# Nanobody design against a gammaproteobacterial acyl carrier protein

The most distinctive residue of this site is the serine on which acyl carrier protein, here from Gammaproteobacteria, bears its phosphopantetheine arm. Nearby lie hydrophobic side chains on the helices and a strongly acidic stretch.

Target sequence: MNISKESIKKLVADVLGVSLDKIDDELAVGDIPEWDSLAHMRIFASLESELGVVLDIEQTLDVEDVEDIVDAVLSK

Starting nanobody: QVQLVESGGGLVQPGGSLRLSCAASGFDFSKKRMNWVRQPPGKGLEWVSDINGKTGKITYADSVEGRFTIIRDNDKKMVYLQMTSLKTEDTAVYYCARGVVKLFLDLLGGKFLYEGQGTQVTVSS

Backbone model:
Amino acid sequence: MNISKESIKKLVADVLGVSLDKIDDELAVGDIPEWDSLAHMRIFASLESELGVVLDIEQTLDVEDVEDIVDAVLSK
Amino acid sequence: QVQLVESGGGLVQPGGSLRLSCAASGFDFSKKRMNWVRQPPGKGLEWVSDINGKTGKITYADSVEGRFTIIRDNDKKMVYLQMTSLKTEDTAVYYCARGVVKLFLDLLGGKFLYEGQGTQVTVSS
Repeated sequence: MNISKESIKKLVADVLGVSLDKIDDELAVGDIPEWDSLAHMRIFASLESELGVVLDIEQTLDVEDVEDIVDAVLSK
Repeated sequence: QVQLVESGGGLVQPGGSLRLSCAASGFDFSKKRMNWVRQPPGKGLEWVSDINGKTGKITYADSVEGRFTIIRDNDKKMVYLQMTSLKTEDTAVYYCARGVVKLFLDLLGGKFLYEGQGTQVTVSS
């Protein structure tokens, strides 16, 4: 599977249950009601199950927005 | 390494004002959300305010809204908390912290909420 900014944004949109065009780079956990603390953790579970990317809890809590997710995934 | 150093606390009377400072180093400050958190005597941690580094969006706890102002200075890598109309209930040790503290307060192992010793604010008549 090719990991790209677009496939990462699609994964985030799917977990949050929102349309892809709501996934701006600056959209952060807590900015919309769909992106609460539980959804935040579900994003990282899906990154592991679908893309093989594993972040520990410290890294997960340090990630804030879509840009941070993309950067964390693509740096691996 | 991340360092956050709080200062500016002191003893004030109710209705008084203080400005707290937080000096930050060891990370890309302009991109990180910064927070103030406080611990009243004999109680757990209480989130006070945050400011998003990228967007500048600010939020406050209901108990302080209208009285406290969070300010960031990316050039100096400083966060401030301007406190006015202080109440005895505001007595606490105040910490600055980076990241998304508000949503994860209940999940905390503690160490991501603050990095320094904090600064004591005492509001007493």

Numbering is sequential along each chain, not an antibody scheme. All structures, and the effect of every change, come from computational prediction rather than measurement.

At the start, the binder's Lys32 and Arg98 form salt bridges with the target's Asp62, Arg33 with Glu64, Lys57 with Asp31, and Lys54 with Asp65, Glu67 and Asp68. Binder Val100 and Leu103 rest on target Val29, while Phe104 lies against the serine, Ser37, along with His40, Met41 and Leu61. Each mutant is made from the parent, the best design so far.

Mutant 1. Lys54His with Val100Lys is predicted to weaken binding greatly. No reliable pose emerges, so the new contacts are unknown. Plausibly, histidine cannot replace the lysine's charge beside target Asp65, Glu67 and Asp68, and lysine suits hydrophobic Val29 poorly. The starting design remains the parent.

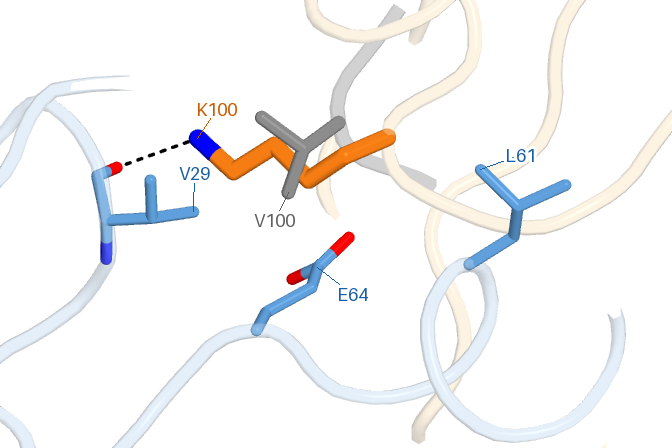
Val100Lys near target Val29, Leu61 and Glu64, with the old side chain gray, the new one orange and target residues blue. Only one of the repeated predictions is pictured each time, with dashes for its possible hydrogen bonds; the text follows the consensus of the predictions, so the two can differ.

Mutant 2. With Gly99Ala, Leu107Phe and Phe112Met, predicted affinity falls. Ala99 only grazes target Leu61, Asp62 and Glu64, position 107 loses its faint touch on Met41, and position 112 has no stable contact before or after. These small differences do not explain the result, and the changes are dropped.

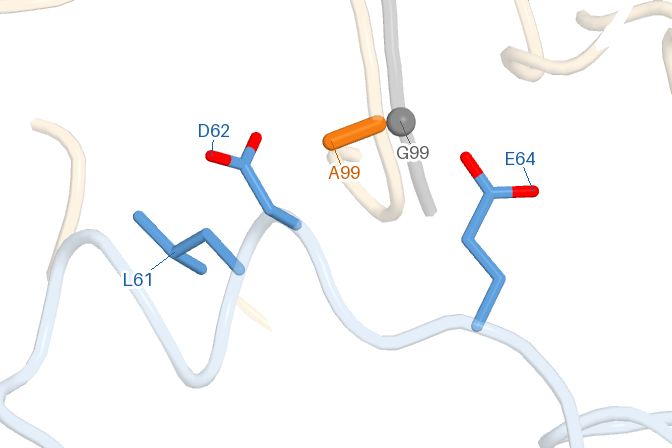
Gly99Ala beside target Leu61, Asp62 and Glu64.

Mutant 3. Lys57His and Phe104Tyr are predicted to impair binding and are not kept. His57 loses the salt bridge to target Asp31, and Tyr104 retains only Leu61 of the phenylalanine's partners, although binder Leu103 takes over Ser37 and His40. Lys32 also loses its hydrogen bond to the Asp62 backbone. Either change could be responsible.

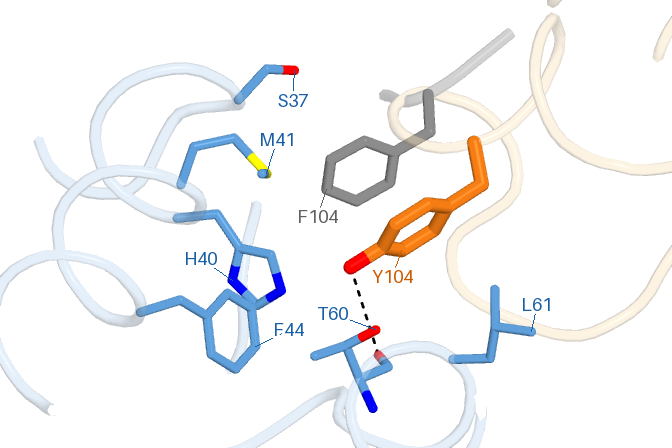
Phe104Tyr with target Ser37, His40, Met41 and Leu61.

Mutant 4. Arg33Leu with Phe104Ser leaves predicted affinity about level, and the parent stays. Leu33 trades the salt bridge to target Glu64 for packing, keeping the backbone hydrogen bond. Ser104 holds only Leu61, but the pose shifts, bringing binder Leu103 onto Ser37 and His40 and Val100 onto Leu61, which may compensate.

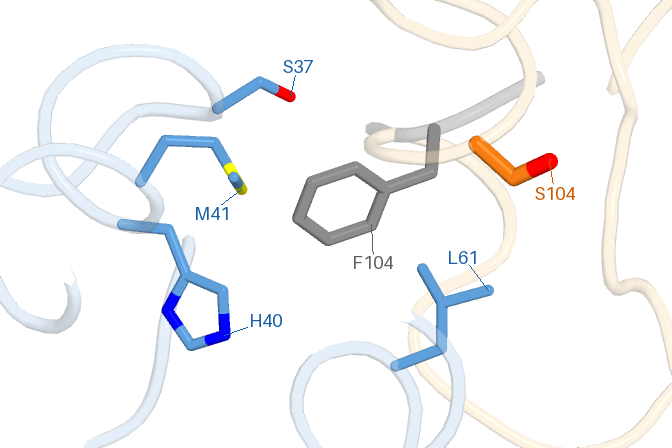
Phe104Ser with target Ser37, His40, Met41 and Leu61.

Mutant 5. Val100Tyr, Phe104His and Leu107Asp together are predicted to weaken binding. Tyr100 reaches target His40 and hydrogen-bonds to Ser37 and the Leu61 backbone, while His104 lies on Ile57 and Leu61. Asp107 finds no partner, and its charge may be unwelcome on so acidic a target. Despite the new hydrogen bonds, the parent stays.

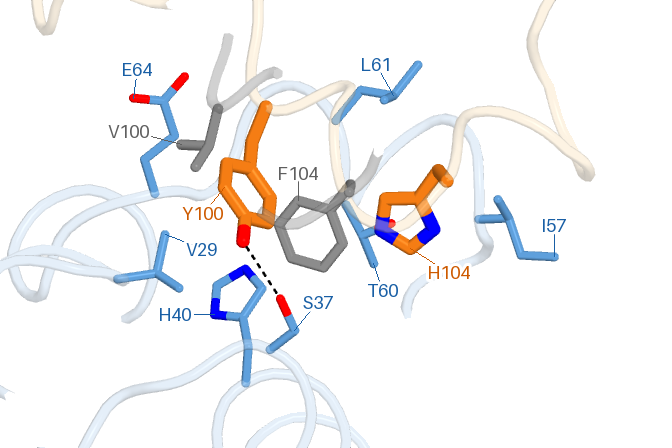
Val100Tyr and Phe104His among target Val29, Ser37, His40, Ile57 and Leu61.

Mutant 6. After Leu103Ile and Leu107Ile, predicted binding is essentially unchanged. Ile103 keeps the contact with target Val29, and position 107 goes from brushing Met41 to resting on Ser37. Both positions seem to accept either isomer, and neither change is carried forward.

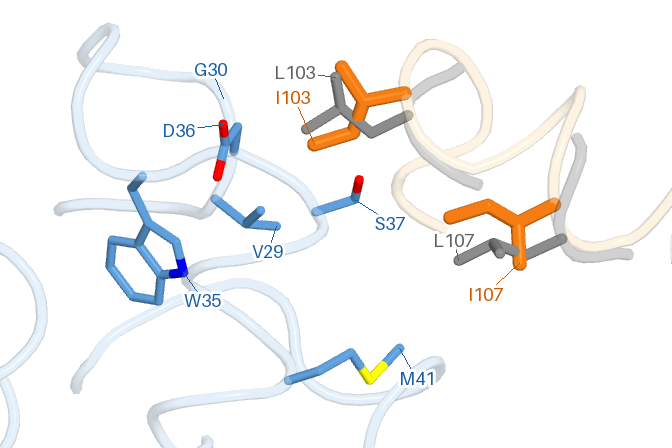
Leu103Ile and Leu107Ile near target Val29, Ser37 and Met41.

Mutant 7. Val100Gln, Phe104Ala and Phe112Tyr are predicted to impair binding and are discarded. The modelled pose is too uncertain to read. A likely cost is the removal of hydrophobic side chains that covered target Val29, Met41 and Leu61.

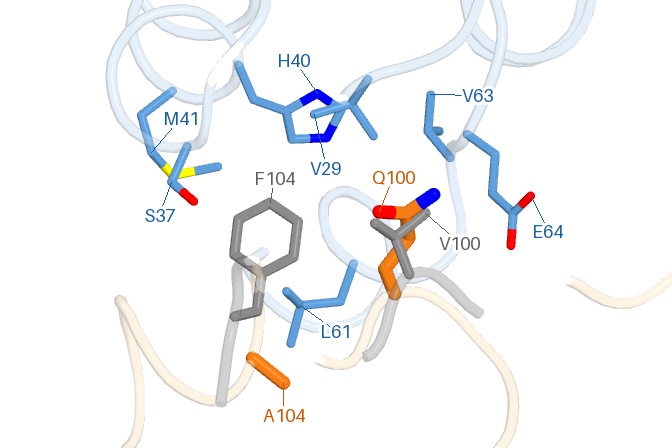
Val100Gln and Phe104Ala with target Val29, Met41, Leu61 and Glu64.

Mutant 8. Asn52Arg with Arg98His is predicted to strengthen binding. Where asparagine had no lasting contact, Arg52 forms salt bridges with target Glu64 and Asp65. His98 replaces the salt bridge to Asp62 with a hydrogen bond and packing, and in the shifted pose the binder's Gly99 backbone also bonds to Asp62. The backbone hydrogen bonds involving Lys32 and Arg33 are lost. Either change may contribute, and both enter the new parent.

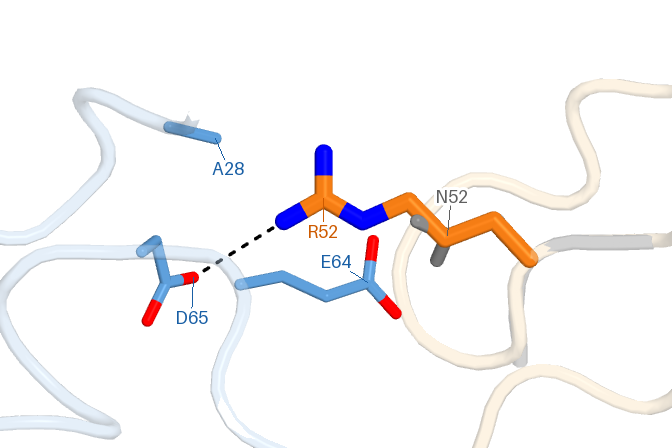
Asn52Arg near target Ala28, Glu64 and Asp65, with the old binder laid onto the new pose.

Mutant 9. With His98Arg, Val100Ala and Val101Ile, predicted affinity falls. Arg98 regains its salt bridge to target Asp62, but the Gly99 hydrogen bond disappears. Ala100 keeps the parent's backbone bond to Leu61 yet no longer lies against Glu64, probably because it is too short. Position 101 stays out of contact, and the parent stands.

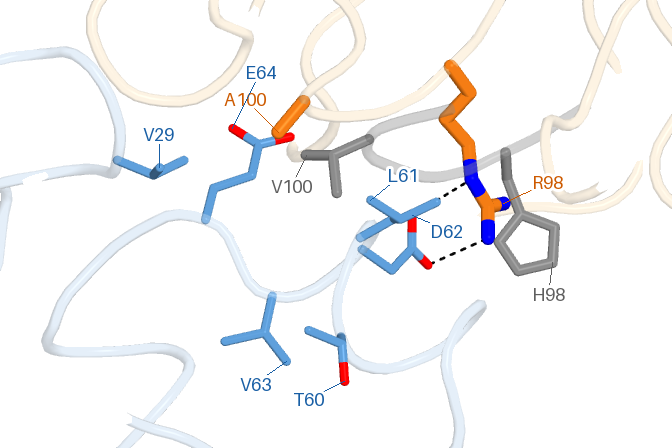
Val100Ala and His98Arg beside target Leu61, Asp62 and Glu64.

Mutant 10. Lys32Asp, Lys54Arg and Leu113Phe are predicted to weaken binding sharply, and none is kept. Asp32 puts a negative charge beside target Asp62 where a salt bridge stood, making repulsion the likeliest cause. The other changes look milder: Arg54 still pairs with Asp65 and Asp68, and Phe113 still touches Leu61.

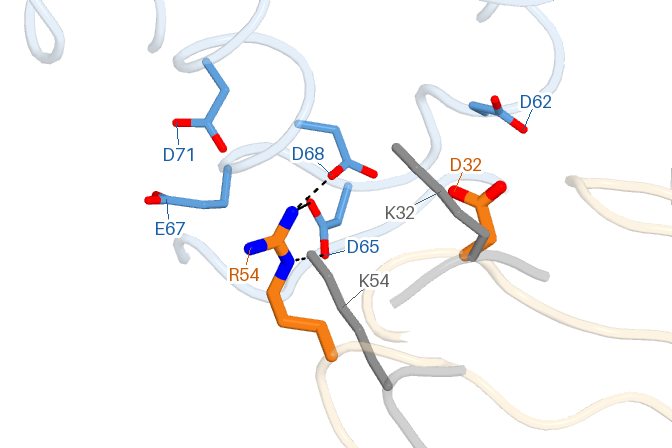
Lys54Arg and Lys32Asp with target Asp62, Asp65, Glu67 and Asp68.

Mutant 11. Combining His98Arg, Lys102Arg and Leu113Val is predicted to impair binding. The return of Arg98 again coincides with loss of the bond from Gly99 to target Asp62, and the shorter Val113 no longer reaches Leu61. Either loss could matter, whereas position 102 has no stable partner in either form. The parent is retained.

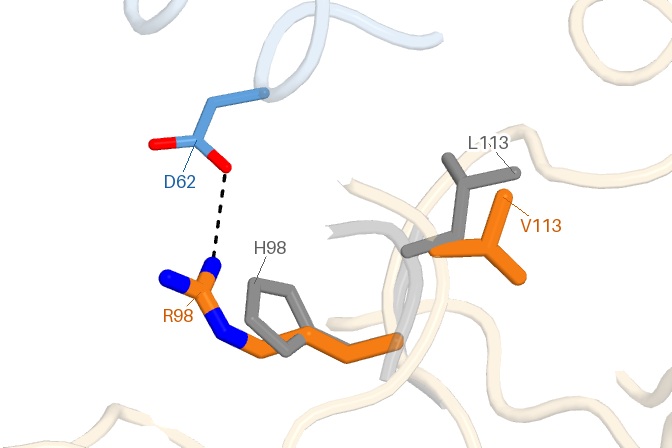
His98Arg and Leu113Val with target Asp62, the old binder laid onto the new pose.

Mutant 12. Under Lys32Asn and Arg52Lys, predicted affinity falls, so both are dropped. Asn32 hydrogen-bonds to target Asp62 but offers no charge. Lys52 scarcely reaches Glu64 and loses the arginine's salt bridges, while binder Lys54 lets go of Glu67. Position 52 may need arginine's reach and broad guanidinium group as well as its charge.

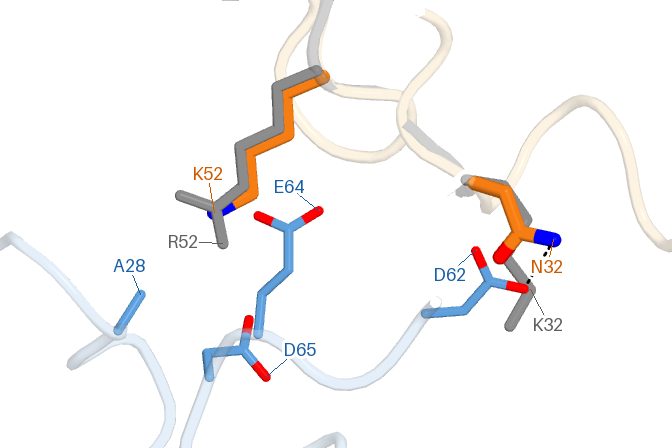
Arg52Lys and Lys32Asn near target Asp62, Glu64 and Asp65.

Mutant 13. Arg33Lys, Arg52Thr and His98Arg are predicted to weaken binding. Lys33 still lies against target Glu64 but without a salt bridge, Thr52 pairs with neither Glu64 nor Asp65, and Gly99 again releases Asp62. Poorer charge pairing along the acidic loop probably contributes. The parent stays.

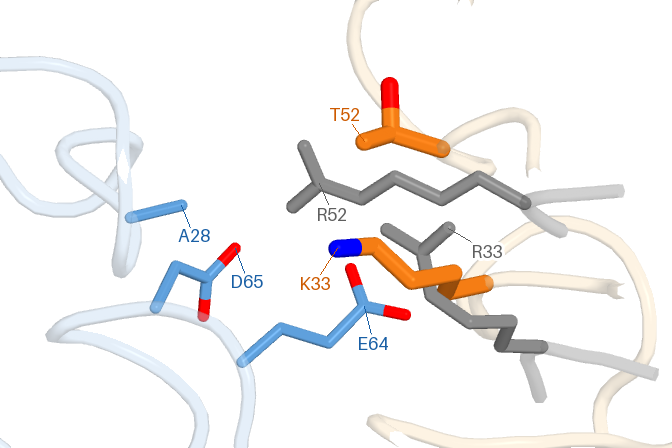
Arg52Thr and Arg33Lys near target Ala28, Glu64 and Asp65.

Mutant 14. With Arg52Asn, His98Arg and Val100Trp, predicted affinity falls steeply, and the set is discarded. The reversions remove the Arg52 salt bridges and the Gly99 hydrogen bond. Trp100 touches target Val29 but gives up Glu64 and the backbone bond to Leu61, suggesting that its large ring fits poorly.

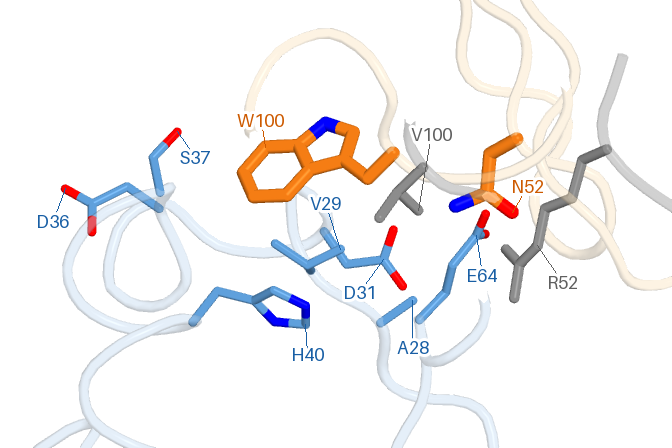
Val100Trp and Arg52Asn among target Ala28, Val29, His40 and Glu64.

Mutant 15. Lys31Ser with Val100Leu is predicted to improve binding, and this becomes the parent. Leu100 preserves the backbone bond to target Leu61 and the contact with Glu64 while extending to Val29 and His40. Position 31 has no stable contact before or after, so the longer aliphatic side chain is the likelier cause, though it is not tested alone.

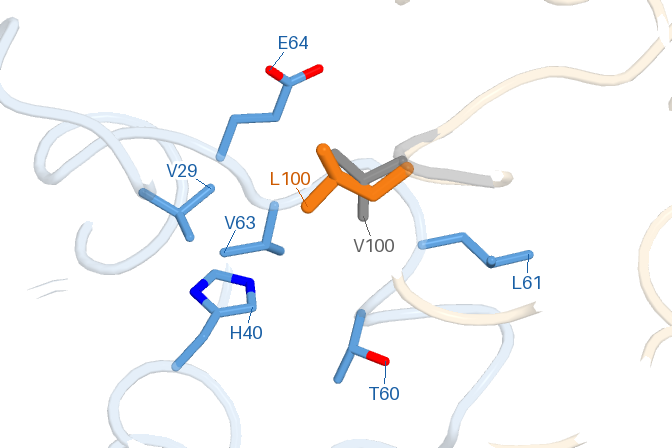
Val100Leu among target Val29, His40, Leu61 and Glu64.

Mutant 16. Phe104Trp and Phe112Leu make little difference to predicted affinity, and the parent stands. Trp104 gains target Phe44 and loses Thr60, keeping Met41, Ile57 and Leu61. Position 112 leaves Ile57, Lys54 leaves Glu67 and Leu100 leaves Val29, so gains and losses may cancel.

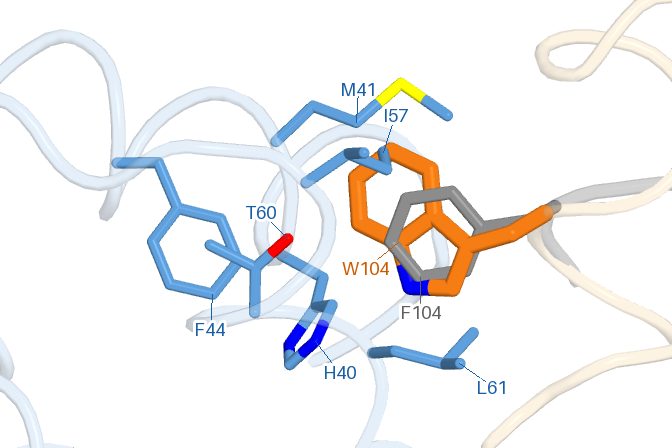
Phe104Trp with target Met41, Phe44, Ile57, Thr60 and Leu61.

Mutant 17. With Val101Leu, Phe104Trp and Asp106Pro, predicted affinity rises, and all are kept. Trp104 lies on target Phe44, Thr60 and Leu61, giving up Met41 and Ile57, while binder Leu100 and Phe112 also lose packing. Neither Leu101 nor Pro106 holds a stable contact, so the contacts do not explain the gain. Proline might stiffen the loop, and removing an aspartate might ease repulsion from the target.

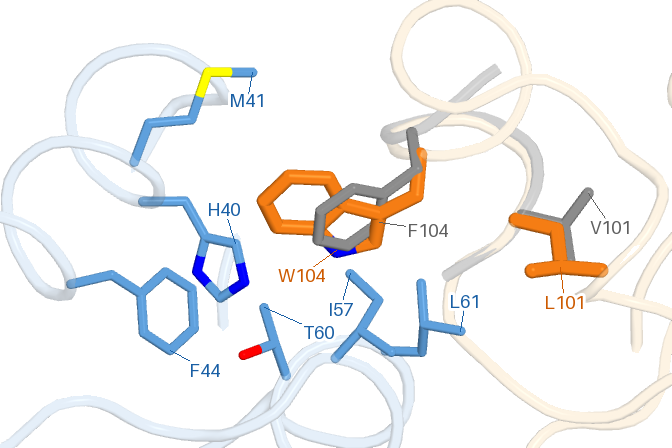
Phe104Trp and Val101Leu with target Met41, Phe44, Ile57, Thr60 and Leu61.

Mutant 17 is the best design overall, with a confidently modelled interface and predicted binding far stronger than at the start. It carries Lys31Ser, Asn52Arg, Arg98His, Val100Leu, Val101Leu, Phe104Trp and Asp106Pro.

Final sequence: QVQLVESGGGLVQPGGSLRLSCAASGFDFSSKRMNWVRQPPGKGLEWVSDIRGKTGKITYADSVEGRFTIIRDNDKKMVYLQMTSLKTEDTAVYYCAHGLLKLWLPLLGGKFLYEGQGTQVTVSS

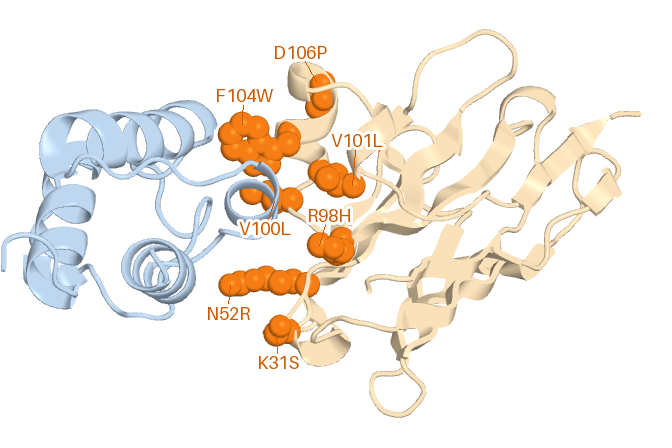
The whole final complex, target pale blue and binder pale orange, with side chains that differ from the start as orange spheres.

The predictions favor a binder that meets the target's acidic stretch with positive charge: Lys32 at Asp62, Arg33 at Glu64, Arg52 at Glu64 and Asp65, and Lys54 at Asp65, Glu67 and Asp68. More charge is not always preferred, since histidine at 98 accompanies a Gly99 backbone bond to Asp62 that vanishes in every mutant restoring arginine.

On the hydrophobic side, they favor leucine at binder position 100, with its backbone bonded to target Leu61, and a side chain at 113 long enough to reach that same leucine. Position 104 is more permissive, with tryptophan on Phe44, Thr60 and Leu61 in the best design. They disfavor an acid at 32, replacing Arg52, and tiny, polar, charged or aromatic side chains at 100. Because every mutant combines changes, each of these preferences is an inference.